Engineer: The target is a DNA-binding MarR family transcriptional regulator from Burkholderiaceae.

Target sequence: MIKTMEKRRTPLAKQAGSTKTGAPPSRVSYVVGQLDRLLKRSLIDVLGEFGLTLPQFTALSVISASGAMTNAKLAERSFITPQSANEVVKTMEANGWVGRVGHPTHGRLIHLFLTDEGRRVLRECDSAIDALEASMLDGVTEIPVDTLRKVLQRCVSNLRG

Starting minibinder: SMTPNNLLFVMPSIREDLRENPDELAPEEIREISRLIEIAQKALADDSDAAAEIFDEIQRILS

Folding the sequences together gives this model.
């Protein structure tokens, strides 16, 4: 018997035909995509309350993790062009969040660090993002959050190659 | 001016970058910056003002 539905009909016929509301369950990849779009929109809204864009928040986070870094390293770790990194840094410096040392025009010799105001803004954003995550996970009791994180991390690893 | 905490991280960042990219400055400039970093790092815990003054010189050479 081929791959057809000619299995024991009673159990499979009930599953296949009688219990659906007209559509099969969504693929996991579809649900992840829906969550990603909603979460990104919510992140942009949260960051906007502090006057940050998502690229600026990413840059502050990357610099904070190392304490200091060159503009070239920031671009590399943020997966953006050196030109985009320079533009993001210029705005963050104008806002008082990032300081720089080194050669004023030679990008490889410029080292970036967070000001006290930059650290404060980052902490407030992190707190607001924690609240957003808690809201997203509200009522999730089927598995521990750490287990959910590990499962998703494995999925990322499987696709990264 | 730089906080002591920022100096703690910025000076190793400069040293590592110059090690990886030795052609960015003249060899004598790299030697002088390396010497000044060692002195500033040694001073940082006990005399952060002295460390910051030394760092001003490092920044002048980098500029």
């Amino acid at each position: 018997m081929i791959k057809t539905m000619e299995k024991r009909r009673t159990p499979l016929a009930k599953q296949a035909g009688s219990t659906k509301t007209g559509a099969p369950p969504s693929r996991v990849s579809y649900v992840v995509g829906q969550l990603d779009r909603l979460l990104k929109r919510s992140l942009i809204d949260v960051l906007g309350e502090f006057g940050l864009t998502l690229p600026q928040f990413t840059a502050l986070s990357v610099i904070s993790a190392s304490g200091a870094m060159t503009n070239a390293k920031l671009a590399e770790r943020s997966f953006i062009t050196p030109q985009s990194a320079n533009e993001v840094v210029k705005t963050m410096e104008a806002n008082g969040w990032v300081g720089r040392v080194g050669h004023p025009t030679h990008g490889r010799l410029i080292h970036l660090f967070l000001t006290d105001e930059g650290r404060r803004v980052l902490r407030e954003c992190d707190s607001a993002i924690d609240a957003l995550e808690a809201s997203m996970l509200d009522g999730v009791t089927e598995i521990p959050v750490d287990t959910l994180r590990k499962v998703l991390q494995r999925c990322v690893s499987n696709l990264r190659g | 001016s730089m906080t002591p905490n920022n100096l703690l991280f910025v000076m190793p960042s400069i040293r590592e970058d110059l090690r990886e990219n030795p052609d960015e400055l003249a060899p004598e400039e790299i030697r002088e910056i390396s010497r000044l970093i060692e002195i500033a790092q040694k001073a940082l815990a006990d005399d952060s003002d002295a460390a910051a003054e030394i760092f001003d010189e490092i920044q002048r050479i980098l500029s």

Analyst: All structures and shifts in binding here are computed, and none is confirmed by measurement.

Engineer: What does M2V do to the binder?

Analyst: It is predicted to impair binding. M2, in the opening loop, rests against target F113, and with valine no reliable pose emerges. The shorter, branched side chain may not reach that ring.

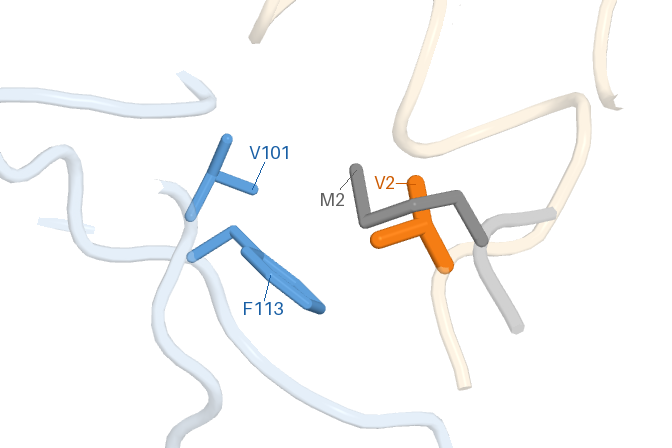
M2V near target V101 and F113, with the old side chain gray, the new one orange and target residues blue. Only one of the repeated predictions is pictured each time, with dashes for its possible hydrogen bonds; some don't hold up in repeat predictions, and the text doesn't count them.

Engineer: And T3N, next door?

Analyst: Computed binding goes down. T3 only grazes target D116, yet asparagine leaves the placement uncertain. So slight a contact doesn't explain the loss.

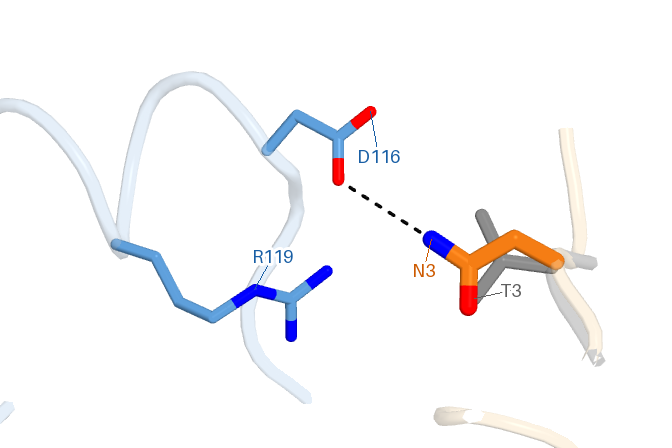
T3N near target D116 and R119.

Engineer: What about N6Q+E24N?

Analyst: The design ranks worse, with no dependable pose. N6, in helix 1, lies against target F113 and hydrogen-bonds to R119 and the L114 backbone. Loop residue E24 hydrogen-bonds to target H106 and forms a salt bridge with R108. Glutamine moves the amide outward and asparagine removes the charge, but their effects can't be separated.

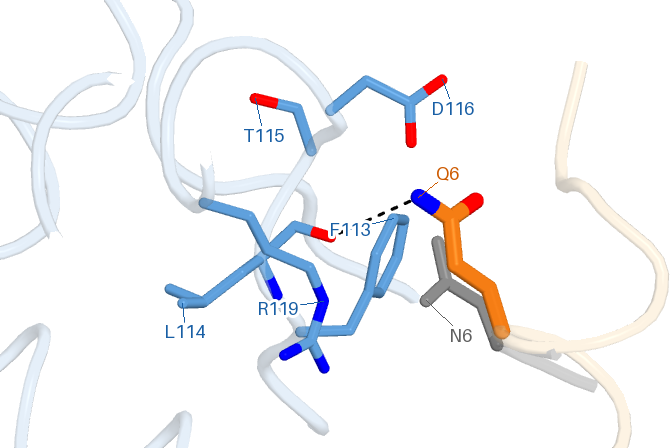
N6Q near target F113, L114, T115, D116 and R119.

Engineer: How does S13L fare?

Analyst: The modelled interaction gets weaker, and the pose becomes unclear. S13, in helix 1, sits against target A68 and hydrogen-bonds to H111. Leucine has no hydroxyl for that bond and probably crowds the site.

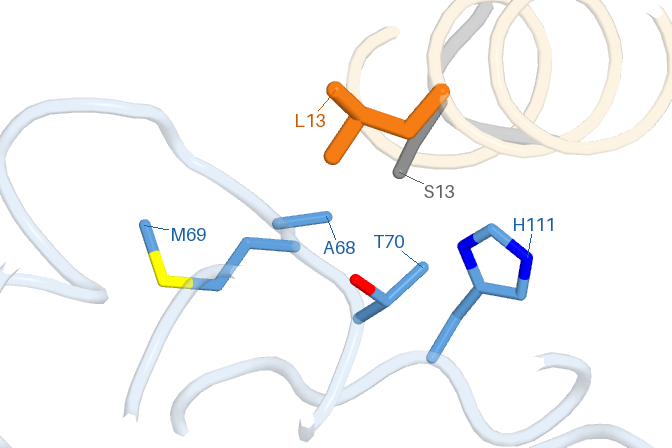
S13L laid onto the earlier design's pose, near target A68, M69, T70 and H111.

Engineer: What happens with E24V?

Analyst: Predicted binding is essentially unchanged, so it isn't kept. Valine trades glutamate's bonds to target H106 and R108 for nonpolar contact with L109. Elsewhere, binder E16 gains a salt bridge with target K73, binder Q59 meets target G102, and binder N6 loses its bond to the target backbone. Gains and losses may cancel.

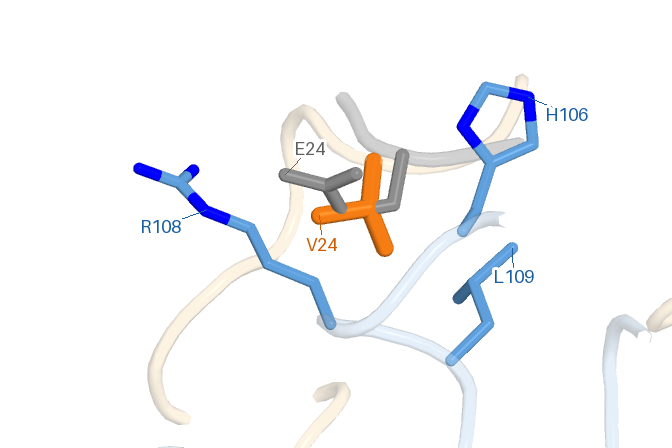
E24V near target H106, R108 and L109.

Engineer: And N6M?

Analyst: It ranks worse and has no well-defined pose. Methionine could cover target F113, but it lacks the amide that bonds to L114 and R119, which suggests that greasy contact alone is not enough here.

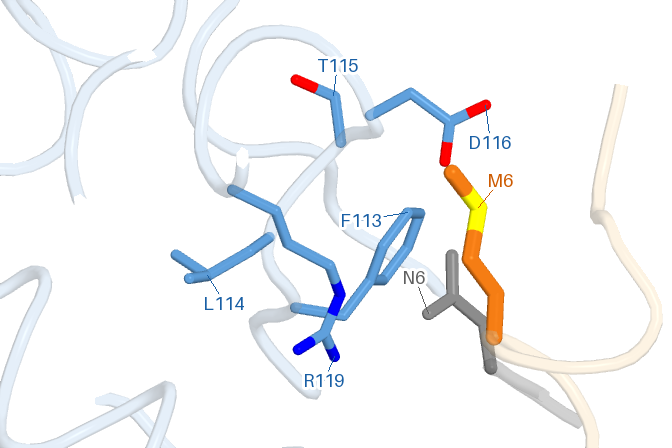
N6M near target F113, L114, T115, D116 and R119.

Engineer: What comes of I14L+S63E?

Analyst: Predicted binding is reduced, and the placement is doubtful. I14, in helix 1, leans on target H111, while the terminal S63 brushes G102, H103 and P104. Either the altered branching or the added charge could be responsible.

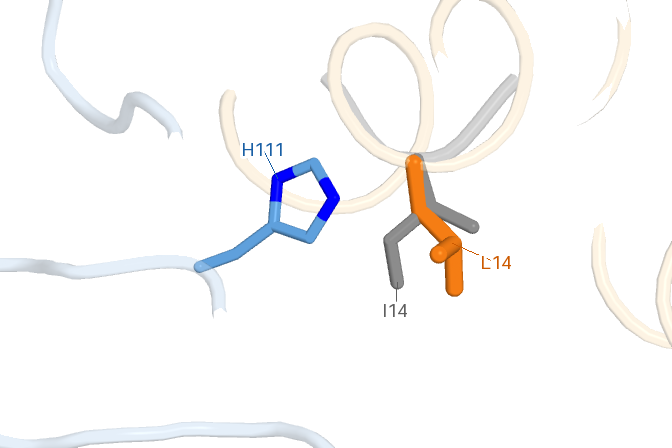
I14L near target H111.

Engineer: How about L18F?

Analyst: Computed binding drops, without a trustworthy pose. L18, in helix 1, has only a glancing contact with target L109. An aromatic ring might crowd that spot or disturb the binder's own core, though the contacts don't say.

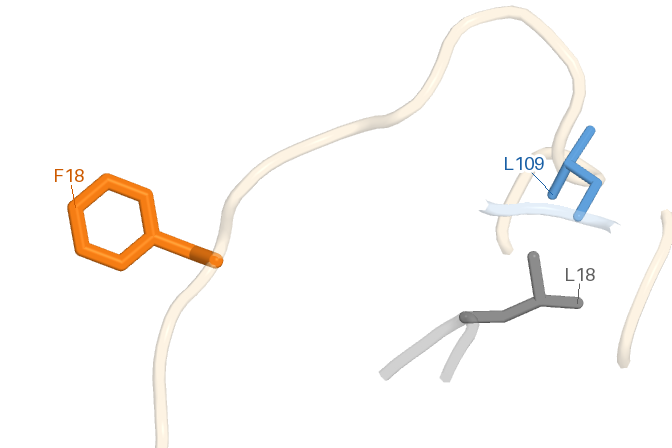
L18F laid onto the earlier design's pose, near target L109.

Engineer: What does N21H do?

Analyst: It ranks about level and isn't adopted. In this loop, histidine lies against target R108 and hydrogen-bonds to it, just as asparagine does. Binder L25 loses touch with target L109, at no evident cost.

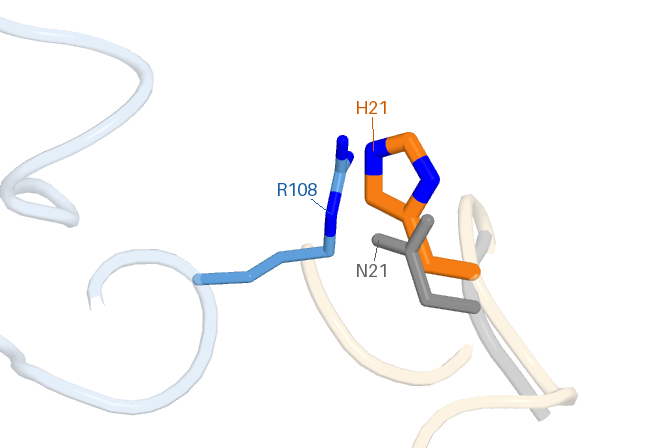
N21H near target R108.

Engineer: And S13T?

Analyst: The change is predicted to impair binding, and the pose is unresolved. Threonine keeps a hydroxyl that could bond to target H111, but adds a methyl group. Together with the leucine result, that suggests little spare room beside target A68.

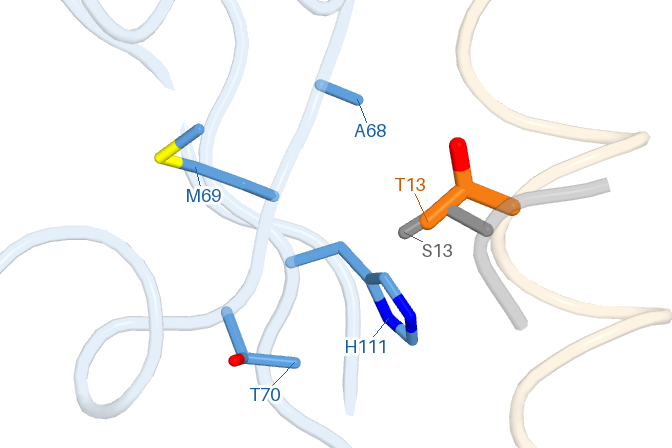
S13T laid onto the earlier design's pose, near target A68, M69, T70 and H111.

Engineer: What about I39E, in helix 2?

Analyst: Computed binding holds roughly steady, and the working design stays as it is. Neither side chain makes lasting contact with the target. Binder N6 loses its bond to the target's L114 backbone, so that bond alone seems dispensable.

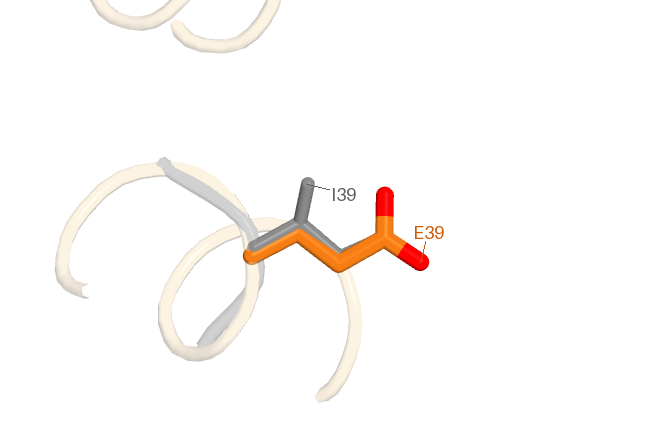
I39E, with no target residue close enough to be drawn.

Engineer: How does N6F turn out?

Analyst: The modelled interaction gets much weaker, with no credible pose. Phenylalanine can't make asparagine's hydrogen bonds, and its rigid ring probably fits poorly among target F113, L114 and R119.

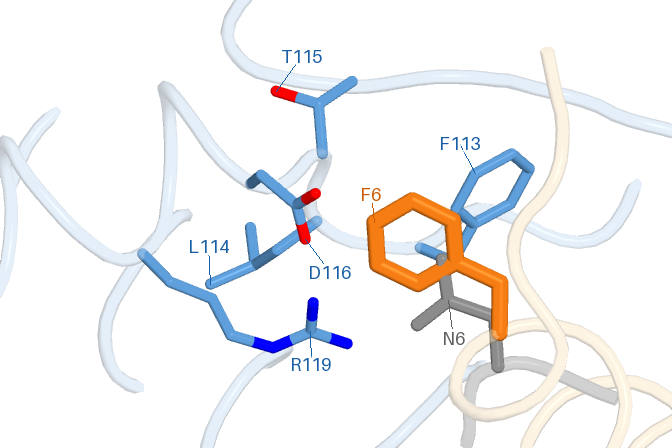
N6F near target F113, L114, T115, D116 and R119.

Engineer: And V10I+L62S?

Analyst: The design ranks worse, and its placement is uncertain. V10, in helix 1, nestles against target A68 and F113, and L62, in helix 3, covers target G102. Isoleucine may overfill one site, or serine may leave the other bare.

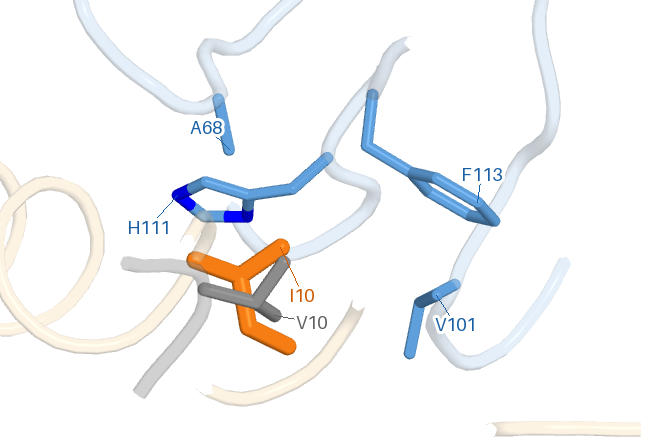
V10I near target A68, V101, H111 and F113.

Engineer: What happens with N6H+L18R?

Analyst: Predicted binding is reduced, and no pose can be trusted. Histidine is polar but bulkier than the asparagine beside target F113, and arginine brings a charge near target L109. Both positions have fared poorly with other substitutions, so neither can be singled out.

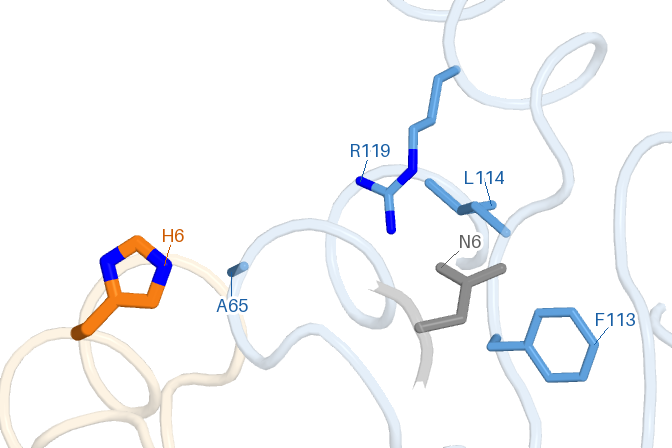
N6H laid onto the earlier design's pose, near target A65, F113, L114 and R119.

Engineer: What about F9S+L62S?

Analyst: Computed binding falls sharply, leaving no clear pose. F9, in helix 1, lies over target G67, as L62 does over G102. Glycine exposes backbone that a large nonpolar side chain can cover, and serine probably covers little. How the loss divides between the changes is unknown.

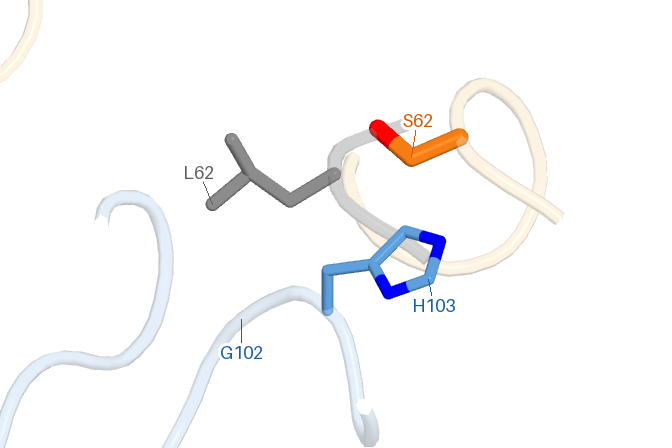
L62S laid onto the earlier design's pose, near target G102 and H103.

Engineer: And N21H+E24V together?

Analyst: The pair is predicted to improve binding and gives the new working design, although each change alone is about neutral. H21 rests against target R108 without the former hydrogen bond. V24 gives up glutamate's polar bonds and touches both R108 and L109. Close packing around the arginine may suit this target loop better than exposed polar bonds.

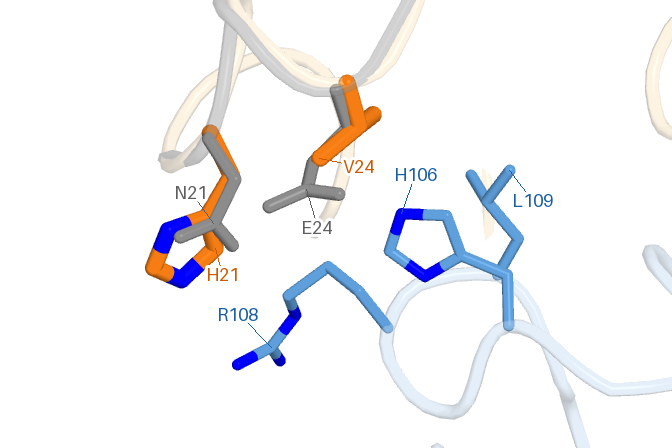
N21H+E24V near target H106, R108 and L109.

Engineer: What does D17T do on that background?

Analyst: The modelled interaction gets stronger, and the change is carried forward. In the working design, D17 in helix 1 touches target T70 and H111 and forms a salt bridge with R108. Threonine keeps only T70, and binder V24 also parts from R108. The contacts don't explain the gain, though burying a neutral side chain may cost less than burying a charged one.

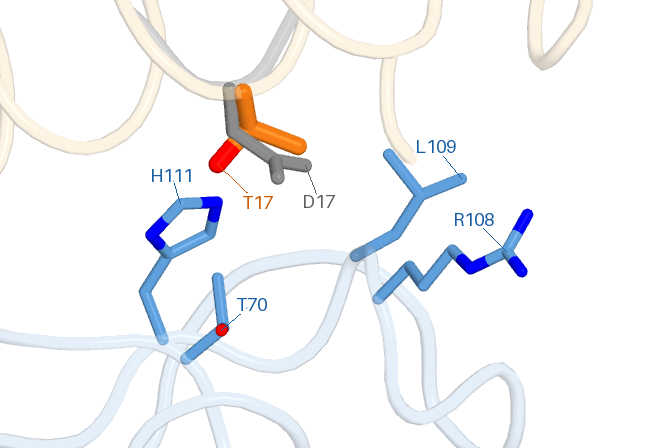
D17T near target T70, R108, L109 and H111.

Engineer: How does M2Q+S13E fare?

Analyst: It ranks far worse, with no reliable pose. Glutamine puts a polar tip where M2 now meets target V101 and F113. Glutamate adds bulk and charge where S13 fits between target A68 and H111. Either could do the damage.

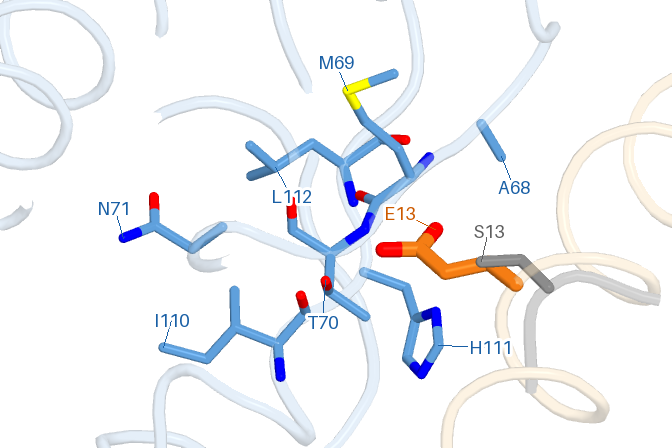
S13E laid onto the earlier design's pose, near target A68, M69, T70, N71, I110, H111 and L112.

Engineer: And P12A?

Analyst: Predicted binding is improved, and this becomes the working design. Neither residue has a steady target contact, but binder V10 gains target V101, and binder V24 regains R108. Alanine restores a backbone NH that proline lacks, so a more regular helix 1 may seat its other side chains better.

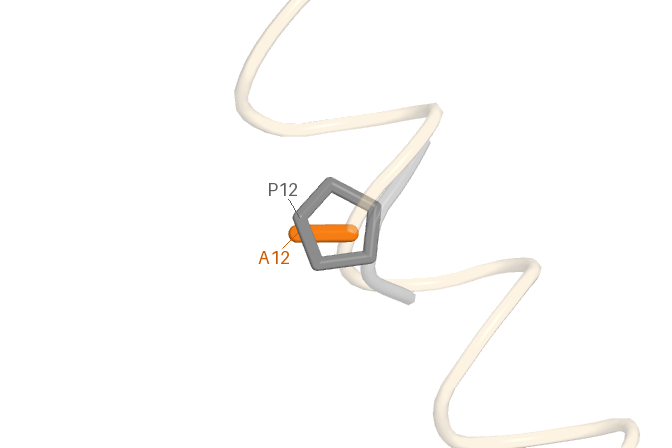
P12A, with no target residue close enough to be drawn.

Engineer: Which design comes out best overall?

Analyst: The one carrying P12A+D17T+N21H+E24V. It ranks far better than the start and has a confidently modelled interface.

Final sequence: SMTPNNLLFVMASIRETLREHPDVLAPEEIREISRLIEIAQKALADDSDAAAEIFDEIQRILS

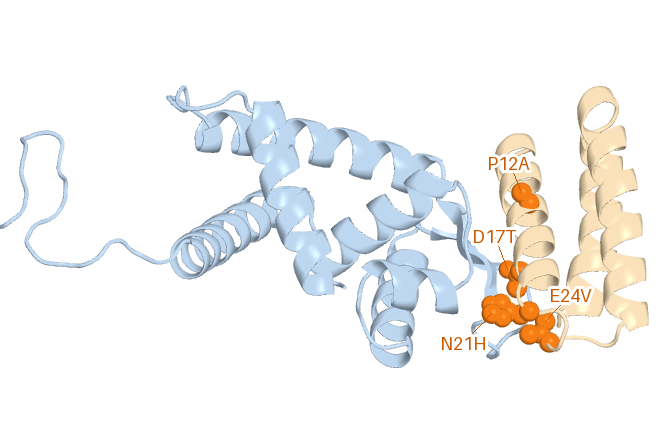
The final complex, with the target pale blue, the binder pale orange and side chains that differ from the start as orange spheres.

Engineer: What does this target want from a binder?

Analyst: The predictions favor nonpolar cover for the target's V101 and F113, supplied by binder M2, V10 and F55. Binder F9 covers target G67, I14 meets H111, and Q59 and L62 sit at G102, although none of those is changed alone.

They also favor small polar side chains at binder N6, which bonds to the target's L114 backbone, and S13, which bonds to H111. Every larger replacement at either position belongs to a design that ranks worse. Avoid bulk there, along with valine at 2, asparagine at 3 and phenylalanine at 18.

Around target T70, R108 and L109, the preference is for neutral packing from binder T17 and the H21 and V24 pair, even at the expense of salt bridges. Acidic binder residues E16 and E20 pair with target K73 instead. Within helix 1, the predictions favor alanine over proline at 12.